The chemical problem at this site was one of mixed character. Charged and nonpolar side chains lay close together on a surface of helices, strands and loops, and a binder covering such a surface has to repay the cost of stripping water from any charge it buries. The target was a LytTR family DNA-binding domain-containing protein from Pygmaiobacter massiliensis, possibly a single domain of it, and the binder was a 116-residue nanobody. All structures and outcomes here were computed by a model that predicts structure, and none was tested experimentally.

Target sequence: MGKQPIPVSHILYIESDKRLAVFHLIKEERERFSYYEKLSVLTAQLEPFGFLRIQKSFLVNMEHIVSLTPESVILSNSTALPISRQNSKMVLKIYATWKRAHKFT

Starting nanobody: EVKLVESGGGLVQPGGSLRLSCAASGSNIRFSIMGWYRQTPGKQRDLVADIFSIGIINYGDSVKGRFTISRDNTKNTVYLQMNSLKPEDTAVYYCYGMDYDLDTYWGQGTQVTVSS

Predicted starting complex, target first:
């Protein structure tokens, strides 16, 4: 759970930094906040809200994906994040399914 | 320690049916994806079916319409109903799971043999 109420749509991605989950934000005065939490716990909690684990260090809000290749994702603020090679097919499949349901209606 | 344990394999005549089950035991691990791969000697493992915790289902082309995958998220259990079995379905069937930290787990496999 985050320490302050922030709309989910204002979260770009969450990064694991040692024991900290680092939330990267948009439309907020602060650009980030962090607290102690495992990214695996956040992945399970945020999966229903359109978050996608693209590699061990990055949990991404699919709402903010503007481009996706087998190797990387590009977010709405132009941030580029790598996708794990082992899970590239899974990531592409989930995003394609989500995109069909959310970005073309 | 996490173990995936398959059951339900065996010998069946062509056109018959089998139901495979796979349950996770050990820690309180949760899986984002569970599924089944199969392997014949000398070939790599092929996807039979997988099912995501959020309900996305995928089938291999050769089993579409004949096999049905389902899961019980509360029991960490995945099932494969195999109907209209053919000799080409003969293989070792492996249970597969991926957790929310992207780690993968495999069962030891169960033999399915479809023969007259």
């Amino acid at each position: 759970m985050g320490k302050q109420p922030i709309p989910v749509s204002h979260i770009l991605y969450i990064e694991s930094d040692k024991r900290l989950a680092v939330f990267h934000l948009i439309k907020e005065e602060r650009e980030r906040f962090s607290y102690y939490e495992k990214l695996s716990v956040l992945t399970a909690q945020l999966e229903p809200f359109g978050f996608l684990r693209i590699q061990k260090s990055f949990l991404v809000n699919m709402e903010h994906i503007v481009s996706l290749t087998p190797e990387s994702v590009i977010l709405s603020n132009s941030t580029a994040l790598p996708i794990s090679r082992q899970n590239s097919k899974m990531v592409l499949k989930i995003y394609a399914t989500w995109k069909r349901a959310h970005k073309f209606t | 320690e996490v173990k995936l344990v398959e059951s339900g394999g065996g010998l069946v005549q062509p056109g018959g049916s089998l139901r495979l089950s796979c349950a996770a035991s050990g820690s309180n691990i949760r899986f984002s994806i569970m599924g089944w791969y199969r392997q014949t000697p000398g070939k790599q493992r092929d996807l039979v079916a997988d099912i995501f915790s959020i309900g996305i289902i995928n089938y291999g082309d050769s089993v579409k319409g004949r096999f049905t995958i389902s899961r019980d998220n509360t029991k960490n259990t995945v099932y494969l109903q195999m109907n209209s079995l053919k000799p080409e379905d003969t293989a070792v069937y492996y249970c597969y799971g991926m957790d929310y930290d992207l780690d993968t787990y495999w069962g030891q496999g169960t033999q399915v043999t479809v023969s007259s």

Residues were numbered sequentially along each chain, without an antibody numbering scheme. Each variant was built on, and compared with, the template, meaning the best design up to that point. The first template was the starting nanobody, which the model could not place confidently on the target.

## Variant 1: Y100A

The nanobody's Y100, in CDR3, had no assignable contacts when it was replaced by alanine. Predicted affinity fell, and the template was kept. The variant's placement was also uncertain, so the cost of removing the ring could not be traced to any interaction.

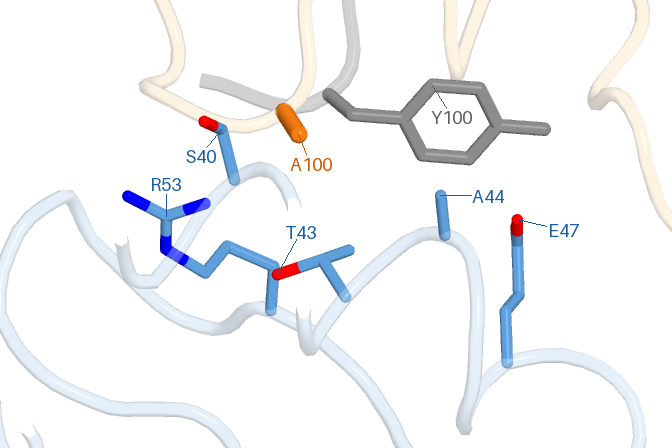
Y100A, with the old side chain in gray, the new one in orange, and target residues S40, T43, A44, E47 and R53 in blue. Each close-up shows one of several predicted models, with close polar atoms joined by dashes; the text counts only contacts that most of the models share.

## Variant 2: D101V+L102H

The neighboring CDR3 residues D101 and L102, likewise without known partners, became valine and histidine. The pair was computed to be unfavorable and was dropped. No reliable complex emerged, and the loss of a charge could not be separated from the loss of a leucine.

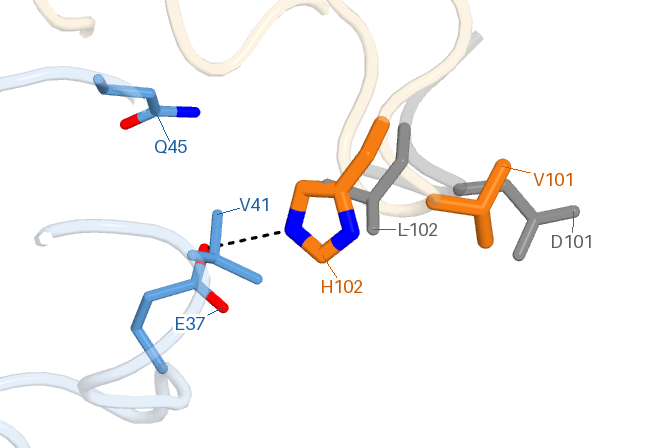
D101V+L102H beside target residues E37, V41 and Q45, with the old binder superposed on the new pose.

## Variant 3: I33A

In CDR1, I33, whose contacts were also undefined, was shortened to alanine. Predicted affinity was much higher, and this variant became the template. The nanobody now had a credible position on the target, although A33 itself made no consistent contact. The contacts did not explain the gain; perhaps the branched isoleucine had obstructed the approach or held the loops in a less suitable shape.

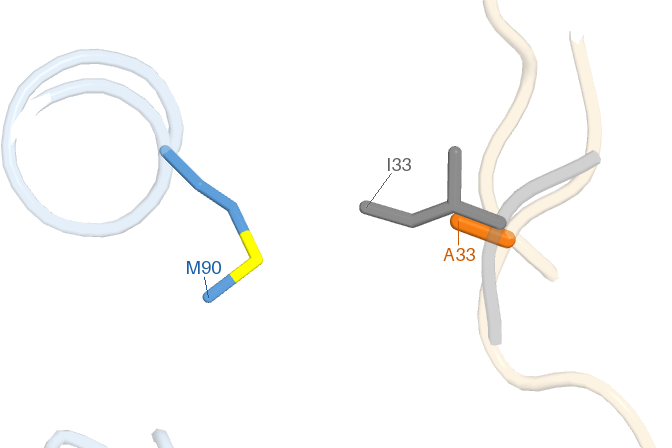
I33A shown with the target's M90.

## Variant 4: S53A

The nanobody's S53, in CDR2, formed a hydrogen bond with the target's E47, and alanine removed its hydroxyl. Predicted binding was essentially unchanged, so the template stayed. A53 had no persistent partner, and the hydrogen bond from the nanobody's Y100 to E47 also disappeared. These bonds apparently added little, as is common when water can take their place.

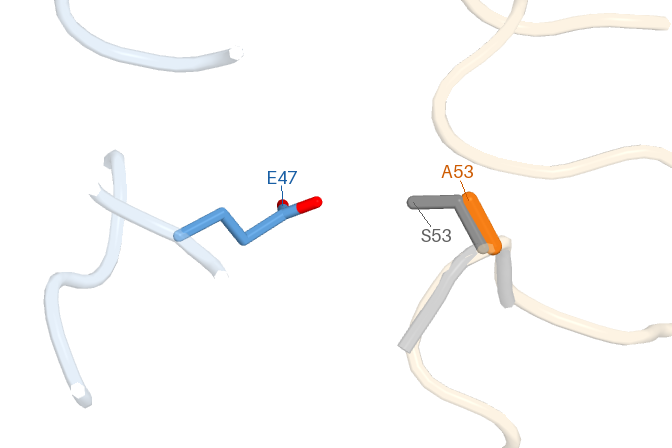
S53A shown with the target's E47.

## Variant 5: D101Y

Tyrosine replaced CDR3's D101, which lay against the target's S40 and formed a salt bridge with its R53. Predicted affinity fell sharply, and the variant was set aside. The model could no longer settle on a binding mode. A large neutral ring probably failed both to fit the space and to complement the arginine.

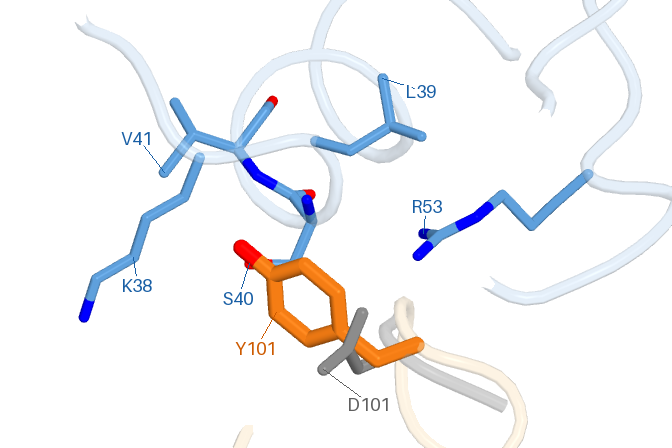
D101Y superposed on the earlier design's pose, with target residues K38, L39, S40, V41 and R53.

## Variant 6: S53T

The nanobody's S53, hydrogen-bonded to the target's E47, was changed to threonine. Predicted affinity hardly moved, and serine was retained. T53 only grazed E47 despite keeping a hydroxyl. Together with the alanine result, this suggested that the position was indifferent among these small side chains.

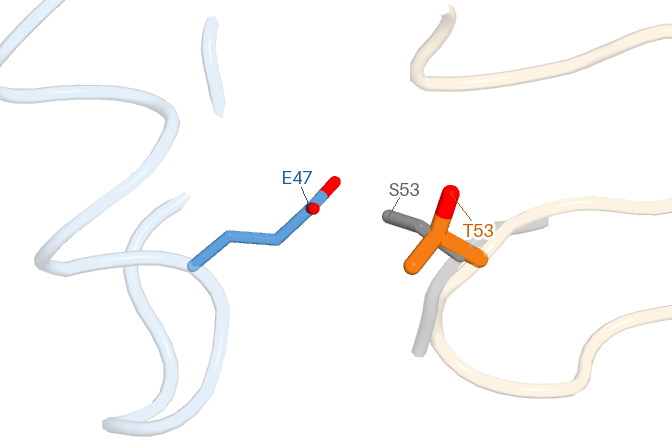
S53T shown with the target's E47.

## Variant 7: S32R+N58G

S32 in CDR1 only brushed the target's E47, and N58 in CDR2 was similarly marginal at the target's K93. They became arginine and glycine. The variant was expected to be a stronger binder, and both substitutions entered the template.

R32 lay along E47 and formed a salt bridge with it, while G58 remained peripheral. The nanobody's D50 gained a salt bridge to the target's K93, its I54 met the target's P48, and its Y96 met the target's M90. Its S53 and Y100 lost their hydrogen bonds to E47. A charged partner plausibly suited the glutamate better than hydroxyls had, but this variant could not divide the credit between the substitutions.

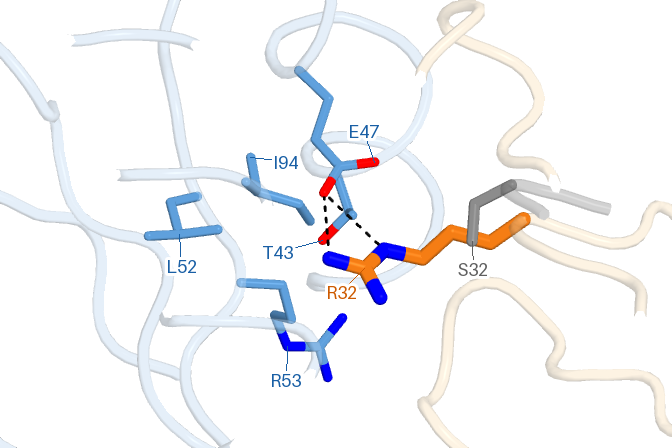
S32R among target residues T43, E47, L52, R53 and I94.

## Variant 8: R32L

The nanobody's R32, with its packing and salt bridge to the target's E47, was exchanged for leucine. Predicted binding was greatly reduced, and arginine stayed. The variant had no dependable placement. Because serine had supported a defined complex earlier, the missing salt bridge was probably only part of the cause: leucine may also have shielded the carboxylate from water while offering nothing in return.

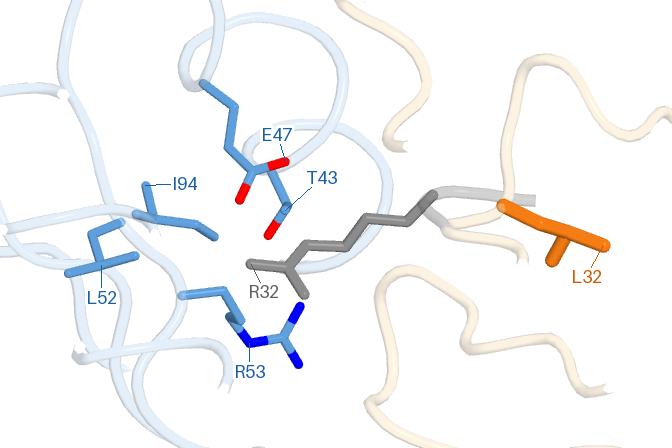
R32L superposed on the earlier design's pose, with target residues T43, E47, L52, R53 and I94.

## Variant 9: F52Y+D103M

F52 in CDR2 rested on the target's M90 and I94, and D103 in CDR3 formed a salt bridge with the target's K56. They were replaced by tyrosine and methionine. Predicted affinity was lower, so neither was carried forward. Y52 kept the same hydrophobic partners, but M103 scarcely reached K56, and the nanobody's Y96 left M90. The lost ion pair was a likely cause, though a penalty from the added hydroxyl could not be excluded.

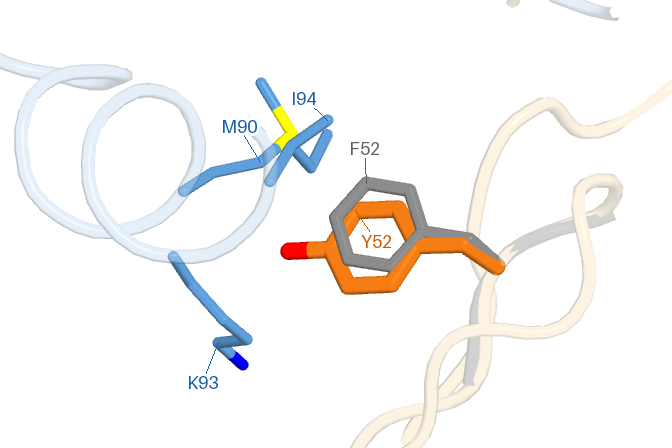
F52Y beside target residues M90, K93 and I94.

## Variant 10: R32Y+Y100V

The nanobody's R32, paired with the target's E47, became tyrosine, and its Y100 became valine. Y100 had covered the target's helical S40, T43 and A44 and shared a backbone hydrogen bond with its R53. This combination was computed to be strongly unfavorable and was discarded. The binding mode became uncertain. Losing either the positive charge or the broad ring at position 100 might have been enough.

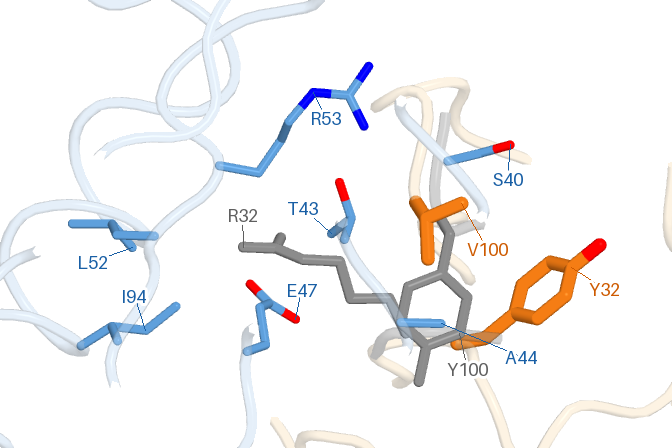
R32Y+Y100V superposed on the earlier design's pose, with target residues S40, T43, A44, E47, L52, R53 and I94.

## Variant 11: R32N+M34R

Asparagine replaced the nanobody's R32, the partner of the target's E47, while arginine replaced its M34, which had no regular target contact. The variant was expected to be a much weaker binder, and the template stood.

N32 made only glancing contact with E47, and R34 found no lasting partner. The nanobody's S53 and Y100 regained their hydrogen bonds to E47, and its F52 reached the target's K93, but its I54 and Y96 lost the target's P48 and M90. Moving the charge along the loop apparently did not replace the salt bridge. Position 34 also usually faces the nanobody core, where arginine could have carried its own cost.

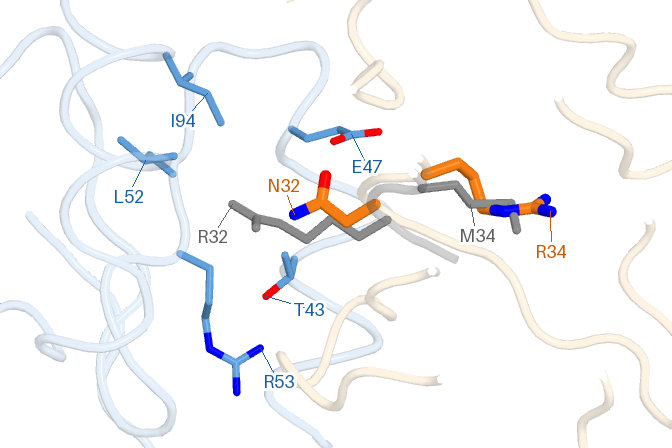
R32N+M34R with target residues T43, E47, L52, R53 and I94.

## Variant 12: Y96T

The nanobody's Y96, at the base of CDR3 and in contact with the target's M90, was changed to threonine. Predicted binding stayed about level, and tyrosine was kept. T96 no longer engaged the target consistently. The ring seemed dispensable, perhaps because the nanobody's F52 and M98 also covered M90 in the template.

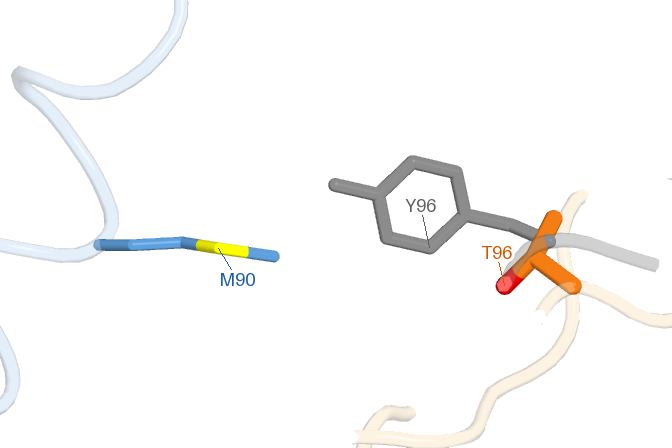
Y96T shown with the target's M90.

## Variant 13: R32S+Y100R

The nanobody's R32 returned to serine, and its Y100 became arginine. The old residues had engaged the target's E47 and its S40, T43, A44 and R53, respectively. Predicted affinity dropped steeply, leaving the template in place. No trustworthy complex was obtained. Serine had been tolerated in an earlier template, which cast suspicion on R100, possibly repelled by the target's R53, but neither substitution was isolated.

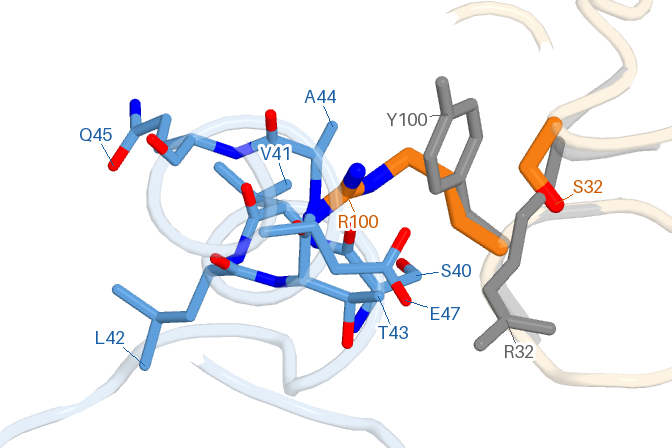
R32S+Y100R superposed on the earlier design's pose, with the target's S40 to Q45 and E47.

## Variant 14: Y100V

Valine alone replaced the nanobody's Y100, which spanned the target's S40, T43 and A44 and made the backbone hydrogen bond with its R53. Predicted affinity was far lower, and the substitution was rejected. Confidence in the placement was lost even with the nanobody's R32 present, so Y100V could by itself account for the result of variant 10. A short, branched side chain probably could not cover these small helical residues as a flat ring did.

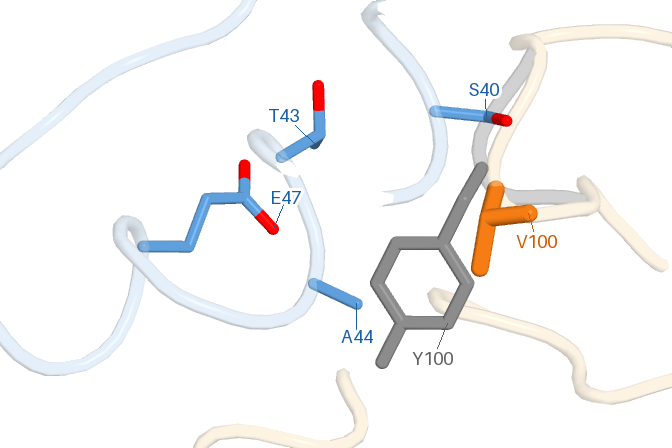
Y100V superposed on the earlier design's pose, with target residues S40, T43, A44 and E47.

## Variant 15: I54H

I54 in CDR2, nestled against the target's E47 and P48, was replaced by histidine. Predicted binding was reduced, and isoleucine remained. H54 made only faint contact with either residue. An aliphatic side chain likely matched the proline ring and the glutamate's methylene groups better than a polar imidazole did.

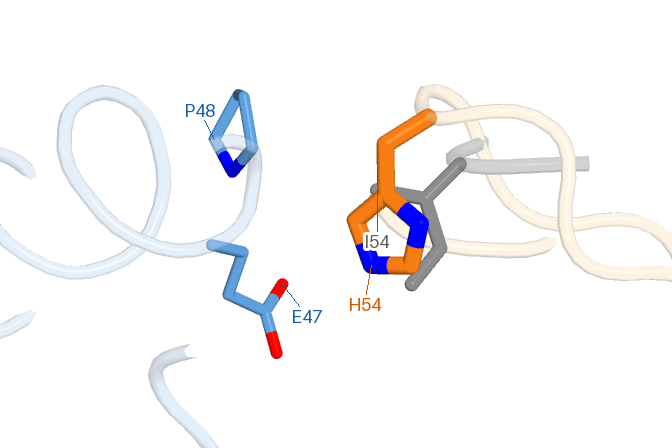
I54H beside the target's E47 and P48.

## Variant 16: M98Q

M98 in CDR3, which lay against the target's M90, became glutamine. Predicted affinity rose, and the variant became the template. Q98 preserved the contact with M90, and the nanobody's L102 gained one with the target's N87. Its R32 kept the salt bridge to the target's E47 but no longer packed against it. Glutamine may have suited a partly exposed position by combining similar reach with a polar tip, although the contacts did not establish why.

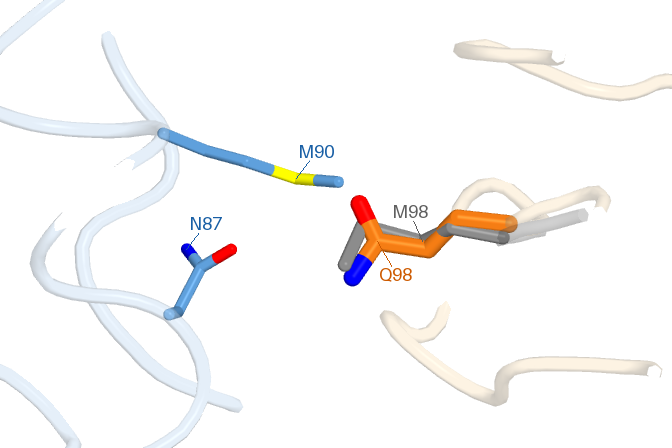
M98Q beside the target's N87 and M90.

## The resulting design

The best design overall was variant 16, carrying S32R+I33A+N58G+M98Q. Its predicted affinity was far higher than that of the starting nanobody, and its interface was modelled with confidence.

Final nanobody: EVKLVESGGGLVQPGGSLRLSCAASGSNIRFRAMGWYRQTPGKQRDLVADIFSIGIIGYGDSVKGRFTISRDNTKNTVYLQMNSLKPEDTAVYYCYGQDYDLDTYWGQGTQVTVSS

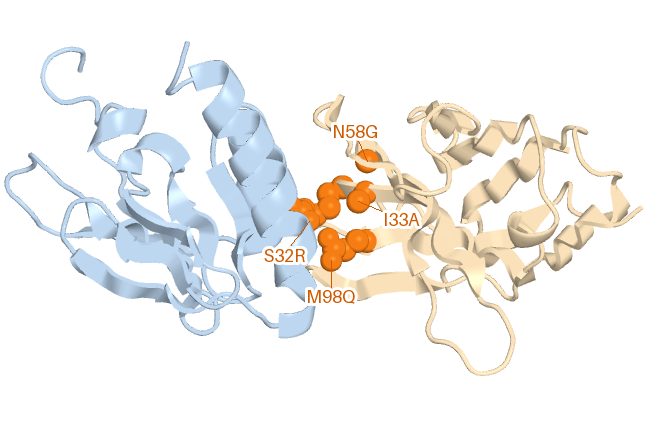
The whole final complex, with the target in pale blue, the nanobody in pale orange and the side chains that differ from the start as orange spheres.

The predictions favored a nanobody with arginine at 32 facing the target's E47, tyrosine at 100 over the target's S40, T43 and A44, and aspartate at 101 facing the target's R53. The nanobody's D50 and D103 complemented the target's K93 and K56, although neither was tested alone.

Nonpolar contacts completed the modelled interface. The nanobody's F52 covered the target's M90 and I94, its I54 the target's E47 and P48, and its I56 the target's K93, I94 and T97, while its L102 lay against the target's R53, Q55 and N87. Of these, only I54 was probed in isolation. The predictions also preferred alanine to isoleucine at nanobody position 33 and glutamine to methionine at 98, whereas 53 and 96 tolerated the alternatives tried.

What the predictions disfavored was trading the nanobody's charge at 32 or 101 for a bulky neutral side chain, shrinking its ring at 100, or placing histidine at 54 against the target's proline.